The binder covers a helical surface on the target, a Type III R-M EcoP15I C-terminal domain-containing protein from Bacteroidota. Exposed hydrophobic side chains lie there among charged and polar ones.

Target: MFTNNDTLSLFGKDTVLETWLVKDGYGFGAKVVEIKLKDYTAYSCGKHLYFIEAGINENDMVALLDKYQQEPSFSPENIVVFGYSFNFSQTEMLRKNLFVLRDSKSLKANFDIRY

Starting nanobody (VHH): QVQLQESGGGLVQPGGSLRLSCAASGDLSSVNAVGWYRQAPGHQRELVAVKSSSGNTEYTESVKGRFTISRDNARKMVYLQMNSLKPEDTAVYYCNALALLRRAGKLYLYDYWGQGTQVTVSS

Predicted starting complex, target first:
Amino acid sequence: MFTNNDTLSLFGKDTVLETWLVKDGYGFGAKVVEIKLKDYTAYSCGKHLYFIEAGINENDMVALLDKYQQEPSFSPENIVVFGYSFNFSQTEMLRKNLFVLRDSKSLKANFDIRY
Amino acid sequence: QVQLQESGGGLVQPGGSLRLSCAASGDLSSVNAVGWYRQAPGHQRELVAVKSSSGNTEYTESVKGRFTISRDNARKMVYLQMNSLKPEDTAVYYCNALALLRRAGKLYLYDYWGQGTQVTVSS
Repeated sequence: MFTNNDTLSLFGKDTVLETWLVKDGYGFGAKVVEIKLKDYTAYSCGKHLYFIEAGINENDMVALLDKYQQEPSFSPENIVVFGYSFNFSQTEMLRKNLFVLRDSKSLKANFDIRY
Repeated sequence: QVQLQESGGGLVQPGGSLRLSCAASGDLSSVNAVGWYRQAPGHQRELVAVKSSSGNTEYTESVKGRFTISRDNARKMVYLQMNSLKPEDTAVYYCNALALLRRAGKLYLYDYWGQGTQVTVSS
């Protein structure tokens, strides 16, 4: 059964993304690249990687870490998550893994939870 | 497999100090970070401190300058020194270890937790 929540989440995602692009200095209408993880899509612009929609799972987090390790050109410096879409387990797992990546490489990855 | 057991909790007066210990067993060769979390009644569990295998640390803002995480690899121990304790530090404290392991090209993530130790700051 398809529900109206999926539609509202999609319309909310575009609003959140545009708001953050302005907040982070990229401006309205900035070009955004979709970053496809295993079962999840994040949005990249400049040095920022935005996690907005719900549904991230452990395999997606592993895929993100693997992408940082295997792709030298993939170097987002700011990981931003929409706090309403993430629970404690998801945010802390991502935070800890980015902390470990920052430690093992000259990676400058800040973690920011926004509401 | 890694097992974690906390100790050192108890009742302490405001302004006092306490040192929590976490004994680890099992294979720690792939552990990349250790940490302490806490959970007060009616609240979500929250990060207190984390320390990477290379020695970098991070603390939640409310404990900076008062708490220190440390690790003794030879004894397989993780510590949390808590100074200038306040009633709002009252919680169950949990030891945590995170391991990233690459096996046959595939990356695996393991997240280990202890059972918790109670810290109560009260006059």

Both chains are numbered sequentially, without an antibody numbering scheme. Every structure and every effect on binding described here comes from computation, not experiment. Each round mutates the parent, the best design so far, and is judged against it.

## Round 1: E58Y

What does E58Y do to the binder's CDR2, where Glu58 lies against target Phe99 and forms a salt bridge with target Arg102? Predicted affinity falls sharply. No reliable binding arrangement emerges, so the lost charge pair is only a plausible cause.

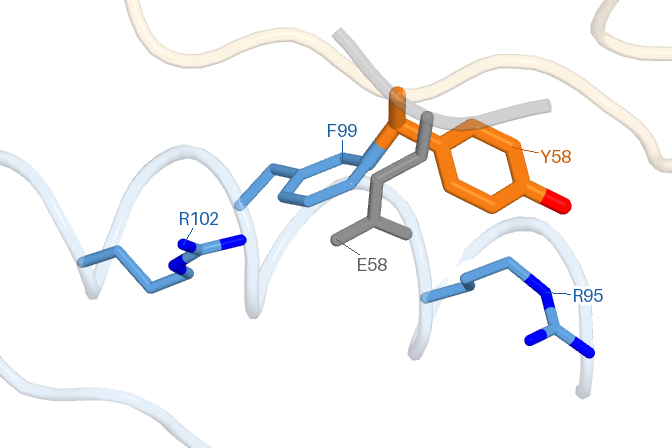
E58Y, with the old side chain in gray, the new one in orange, and target Arg95, Phe99 and Arg102 in blue. The close-ups each come from a single predicted structure, whose polar contacts are dashed; the description keeps to bonds found in a majority of the models.

## Round 2: L109F

Binder Leu109, in CDR3, touches target Met93 and Asn97; how does L109F fare? It ranks about level with the parent, which stays. The ring keeps those contacts and reaches target Glu58, suggesting room for bulk but little reward.

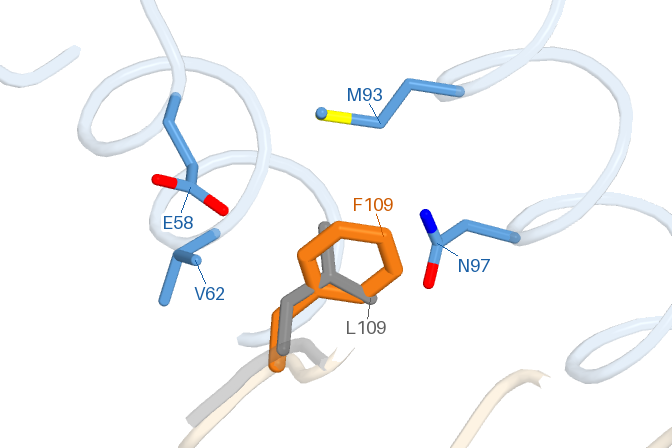
L109F beside target Glu58, Val62, Met93 and Asn97.

## Round 3: S54Q

What if S54Q lengthens the CDR2 serine that hydrogen-bonds to target Asp103? The mutation is predicted to be tolerated, without gain, and is not kept. Glutamine rests against Asp103 without the bond, which therefore seems dispensable.

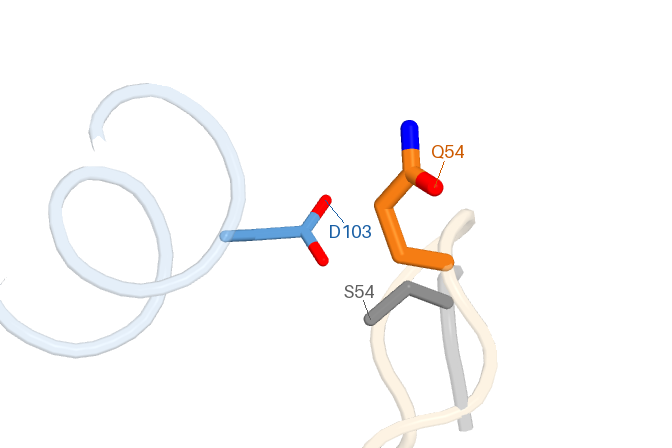
S54Q beside target Asp103.

## Round 4: N56Y

Binder Asn56, in CDR2, also hydrogen-bonds to target Asp103; what follows from N56Y? The design ranks far worse and is dropped. It cannot be placed on the target with confidence; perhaps the ring does not fit where the small amide bonded.

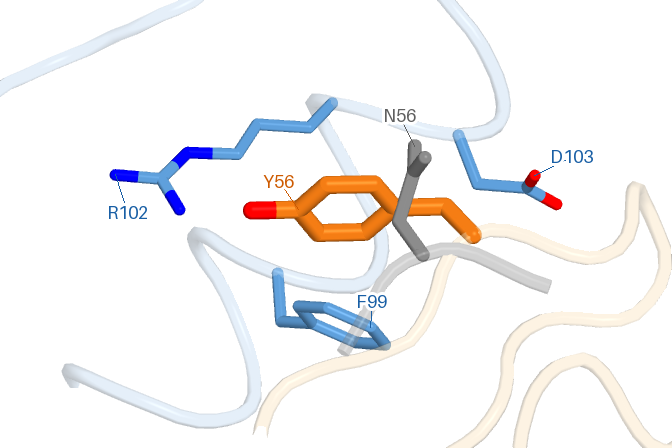
N56Y near target Phe99, Arg102 and Asp103.

## Round 5: A33L

How does A33L affect CDR1, where Ala33 only grazes target Val100? It is predicted to stabilize the complex and joins the parent. Leucine reaches target Lys96, Phe99 and Val100, probably filling spare space, although binder Tyr37 and Val50 lose their respective contacts with Lys96 and Phe99.

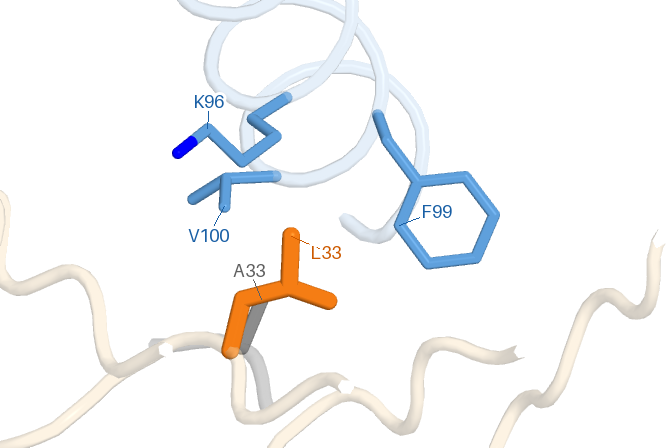
A33L with target Lys96, Phe99 and Val100.

## Round 6: S54F+R102L

Binder Ser54 bonds to target Asp103, while Arg102 in CDR3 pairs with target Asp66 and hydrogen-bonds to Gln69; what does S54F+R102L bring? It is expected to hurt badly and is discarded. No dependable complex is modelled. Hydrophobic groups may suit these polar partners poorly, but neither mutation can be singled out.

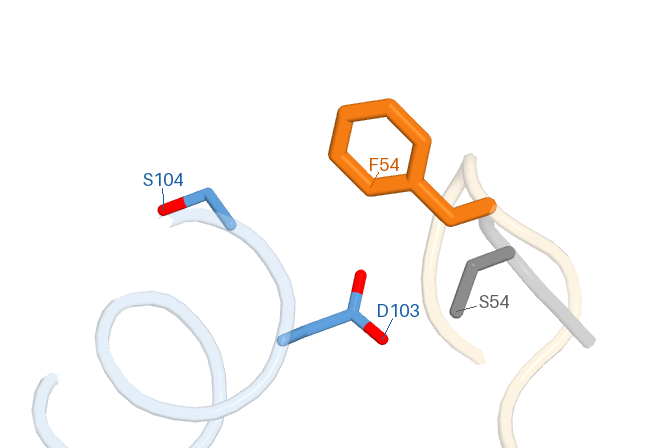
S54F near target Asp103 and Ser104.

## Round 7: L98Y

What happens when L98Y replaces the CDR3 leucine lying against target Lys96 and Asn97? Predicted affinity rises, and the mutation is carried forward. Tyrosine keeps those contacts, adds target Met93 and hydrogen-bonds to Asn97. Neighboring contacts also shift, but a ring with a polar tip seems to suit this mixed surface.

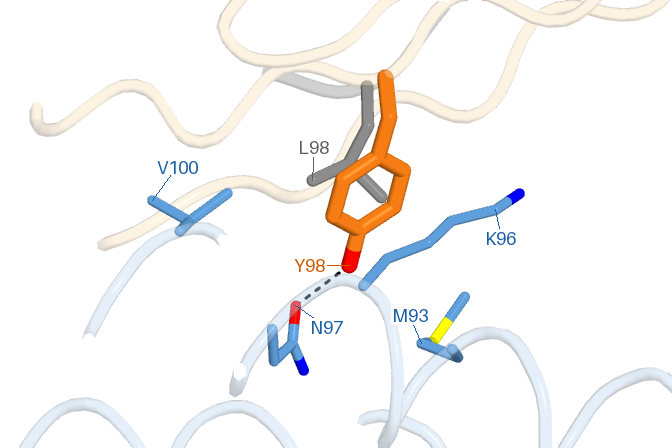
L98Y among target Met93, Lys96, Asn97 and Val100.

## Round 8: N32Y

Binder Asn32, in CDR1, leans on target Val100; does N32Y matter? The ranking hardly moves, and the parent stands. Tyrosine keeps that contact and adds a hydrogen bond to target Asp103, perhaps only replacing bonds to water.

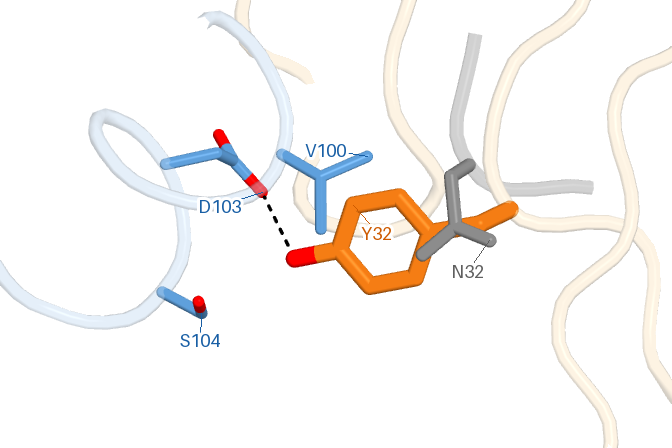
N32Y beside target Val100, Asp103 and Ser104.

## Round 9: Y98V+R102Y

What comes of Y98V+R102Y, given that binder Tyr98 meets target Met93, Lys96 and Asn97, and binder Arg102 engages target Asp66 and Gln69? The pair is predicted to be very damaging and is rejected. Valine reaches only Lys96, while the new tyrosine hydrogen-bonds to target Asp66 and Gln70 with no salt bridge. Lost packing, lost charge or both could be responsible.

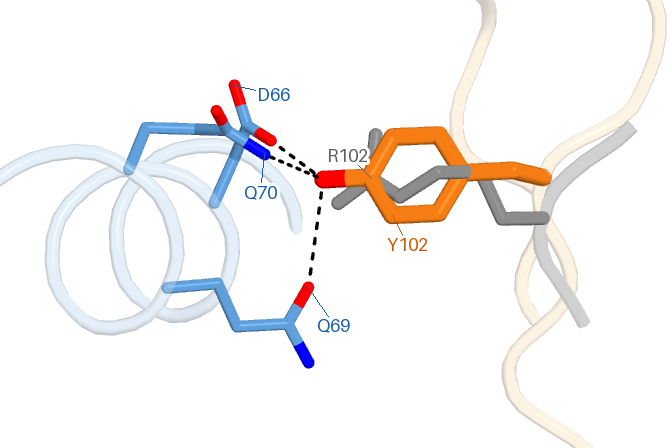
R102Y with target Asp66, Gln69 and Gln70.

## Round 10: L107P

Binder Leu107, in CDR3, sits against target Leu65; how does L107P compare? It ranks worse, so leucine stays. Proline touches target Val62 instead, and binder Leu100 loses contact with target Val100. Proline's constrained backbone may reshape the loop.

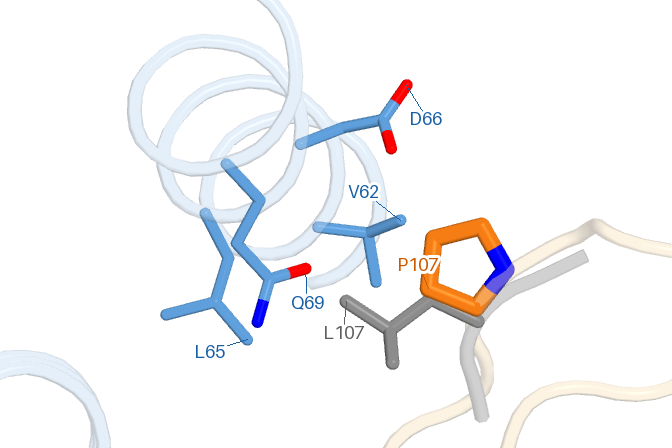
L107P near target Val62, Leu65, Asp66 and Gln69.

## Round 11: N32H+Y98F

What does N32H+Y98F do, when binder Asn32 touches target Val100 and binder Tyr98 hydrogen-bonds to target Asn97? It is predicted to destabilize the complex and is set aside. Histidine keeps the Val100 contact; phenylalanine meets target Lys96, Asn97 and Val100 but cannot make the bond. The missing hydroxyl is a reasonable suspect, though it is not tested alone.

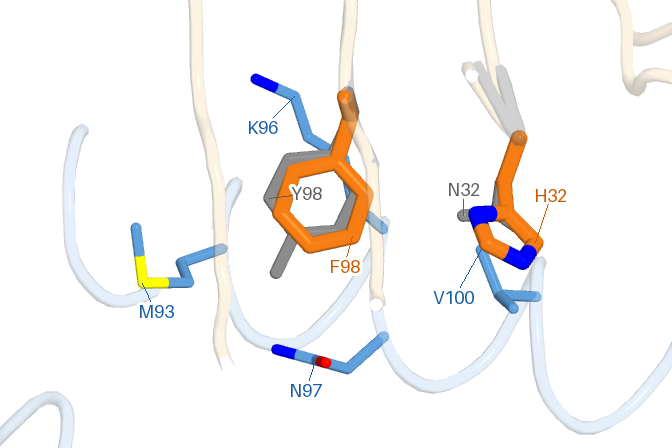
N32H+Y98F with target Met93, Lys96, Asn97 and Val100.

## Round 12: S52G+L100V

Ser52 in CDR2 touches target Phe99 and bonds to Asp103, and Leu100 in CDR3 contacts target Leu65 and Val100; what is the effect of S52G+L100V? The pair is expected to help, and both mutations enter the parent. Valine keeps leucine's partners. Glycine makes little contact, but binder Ser53 and Ser54 gain backbone-mediated hydrogen bonds with Asp103. The loop may settle closer, although the credit cannot be divided between the mutations.

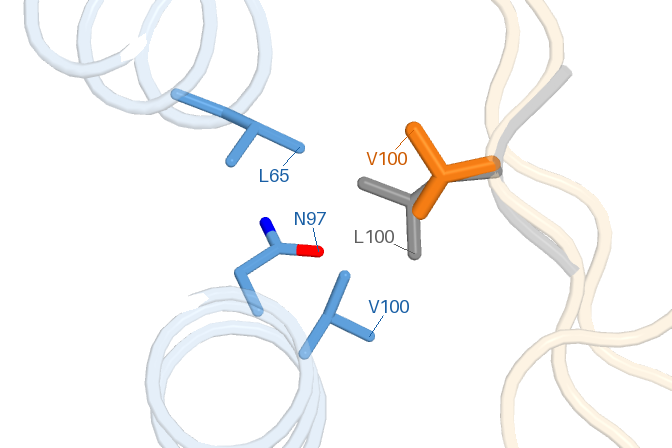
L100V beside target Leu65, Asn97 and Val100.

## Round 13: Y98L

Binder Tyr98 now lies against target Lys96, Asn97 and Val100; what if Y98L restores the original residue? Predicted affinity falls, and tyrosine is retained. Leucine touches target Met93 and Lys96 and lacks the hydrogen bond to Asn97, again suggesting that tyrosine's reach and polar tip matter.

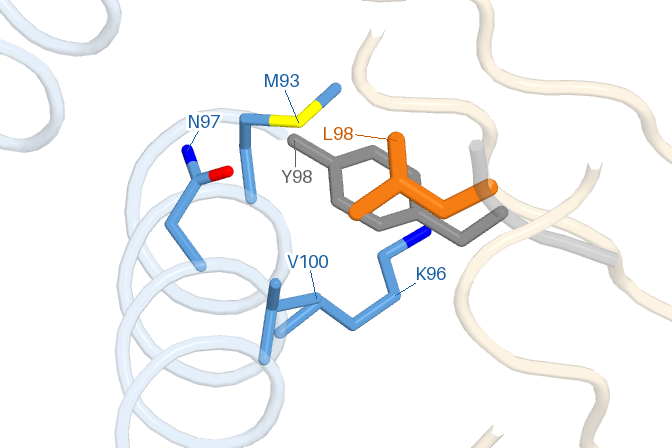
Y98L among target Met93, Lys96, Asn97 and Val100.

## Round 14: R102K

How does R102K fare in place of the binder arginine that links to target Asp66 and Gln69? Predicted affinity is essentially unchanged, and the parent stays. Lysine loses those links and merely brushes target Gln70. The salt bridge thus appears inessential, though a nearby positive charge may still count.

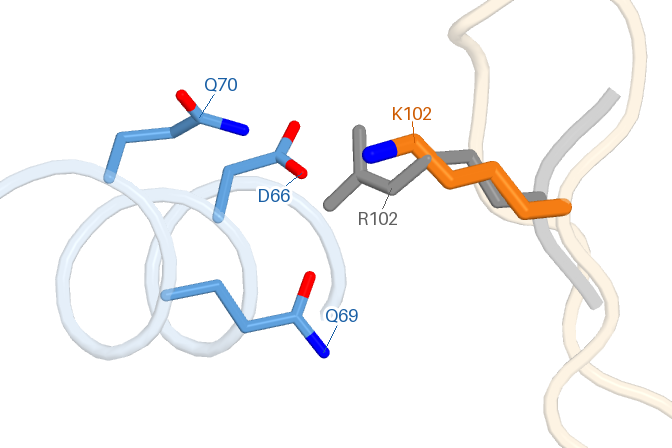
R102K near target Asp66, Gln69 and Gln70.

## Round 15: Y98F+V100F

With binder Tyr98 bonded to target Asn97, and binder Val100 against target Leu65 and Val100, where does Y98F+V100F rank? It ranks far worse and is not adopted. The Asn97 bond disappears, while binder Phe100 finds no partners beyond valine's. Crowding may compound the loss of the hydroxyl, but the effects are not separated.

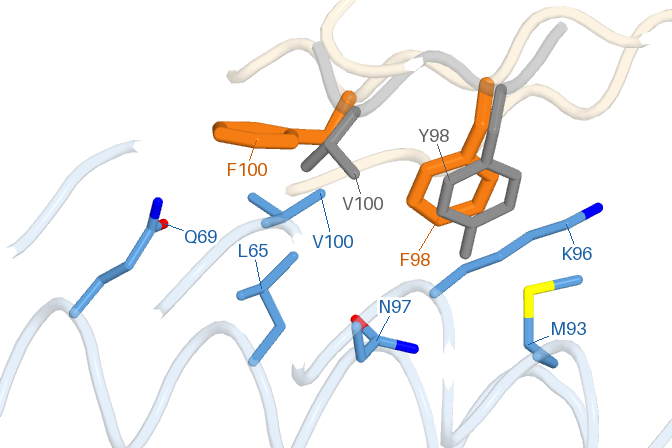
Y98F+V100F with target Leu65, Gln69, Met93, Lys96, Asn97 and Val100.

## Round 16: L33Q

Binder Leu33 contacts target Lys96, Phe99 and Val100; what does the polar swap L33Q do? It is predicted to be tolerated with little change, so leucine remains. Glutamine still reaches Lys96 and Phe99, suggesting that length matters more here than strict hydrophobicity.

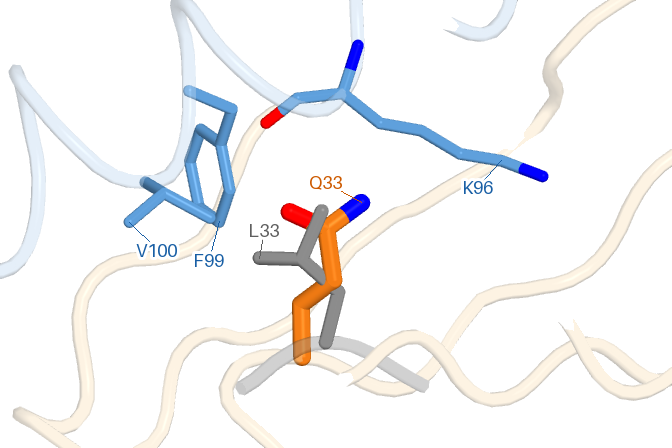
L33Q beside target Lys96, Phe99 and Val100.

## Round 17: L109K

What happens when L109K puts a charge where binder Leu109 meets target Val62 and Met93? It is predicted to destabilize the complex greatly and is dropped. Lysine keeps those contacts and even forms a salt bridge with target Glu58, but binder Tyr98 loses packing against target Asn97, and binder Trp113 against target Phe88. Taking a charge out of water onto hydrophobic surface probably costs more than the bridge returns.

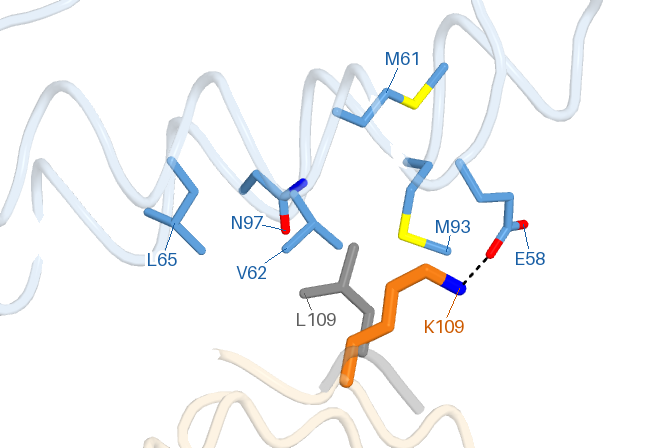
L109K among target Glu58, Met61, Val62, Leu65, Met93 and Asn97.

## Round 18: S53K

Binder Ser53, in CDR2, hydrogen-bonds to target Asp103 through its backbone; does S53K make a difference? The design ranks about the same and does not replace the parent. The bond persists, presumably because it does not depend on the side chain.

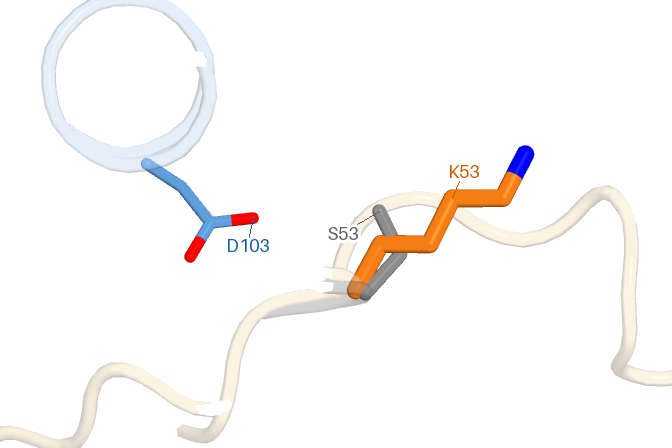
S53K beside target Asp103.

## The final design

The best design carries A33L+S52G+L98Y+L100V. It ranks far better than the start, and its interface is predicted with confidence.

Final sequence: QVQLQESGGGLVQPGGSLRLSCAASGDLSSVNLVGWYRQAPGHQRELVAVKGSSGNTEYTESVKGRFTISRDNARKMVYLQMNSLKPEDTAVYYCNAYAVLRRAGKLYLYDYWGQGTQVTVSS

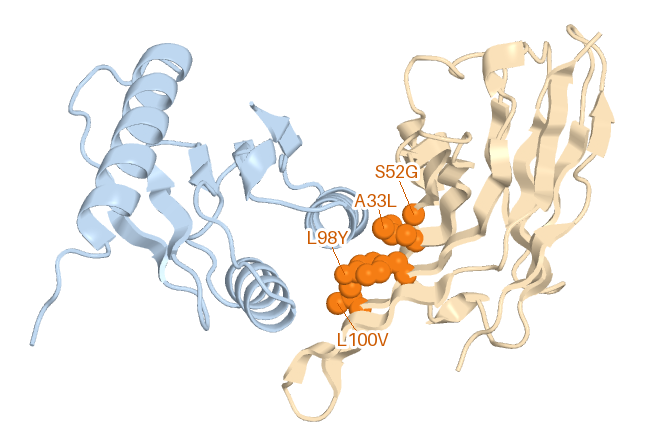
The final complex, with the target in pale blue, the binder in pale orange and side chains that differ from the start as orange spheres.

## What this target wants

The predictions favor close coverage of target Lys96, Asn97, Phe99 and Val100. At binder position 98, that means tyrosine, which both packs and hydrogen-bonds to Asn97. Position 33 prefers more reach than alanine offers, with leucine and glutamine serving about equally.

Over target Val62, Leu65 and Met93, they favor hydrophobic CDR3 residues: a modest aliphatic side chain at 100, leucine at 107, and leucine or phenylalanine at 109. Framework Tyr37, Arg45 and Trp113 cover target Phe88, and binder Asn96 and Asp111 bond to target Lys96, though none is tested by mutation.

In CDR2, they favor keeping Glu58 opposite target Arg102, with Asn56 and the loop backbone bonded to target Asp103. Binder Gly52 is favored in combination with binder Val100. Binder positions 32, 53, 54 and 102 each accept the single substitution tried, without gain.

The changes to avoid in the binder, by these predictions, are tyrosine at 56 or 58, proline at 107, lysine at 109, the S54F+R102L pair, and replacing Tyr98, which fares worse in every design that tries it. An added hydrogen bond or salt bridge does not by itself ensure higher predicted affinity.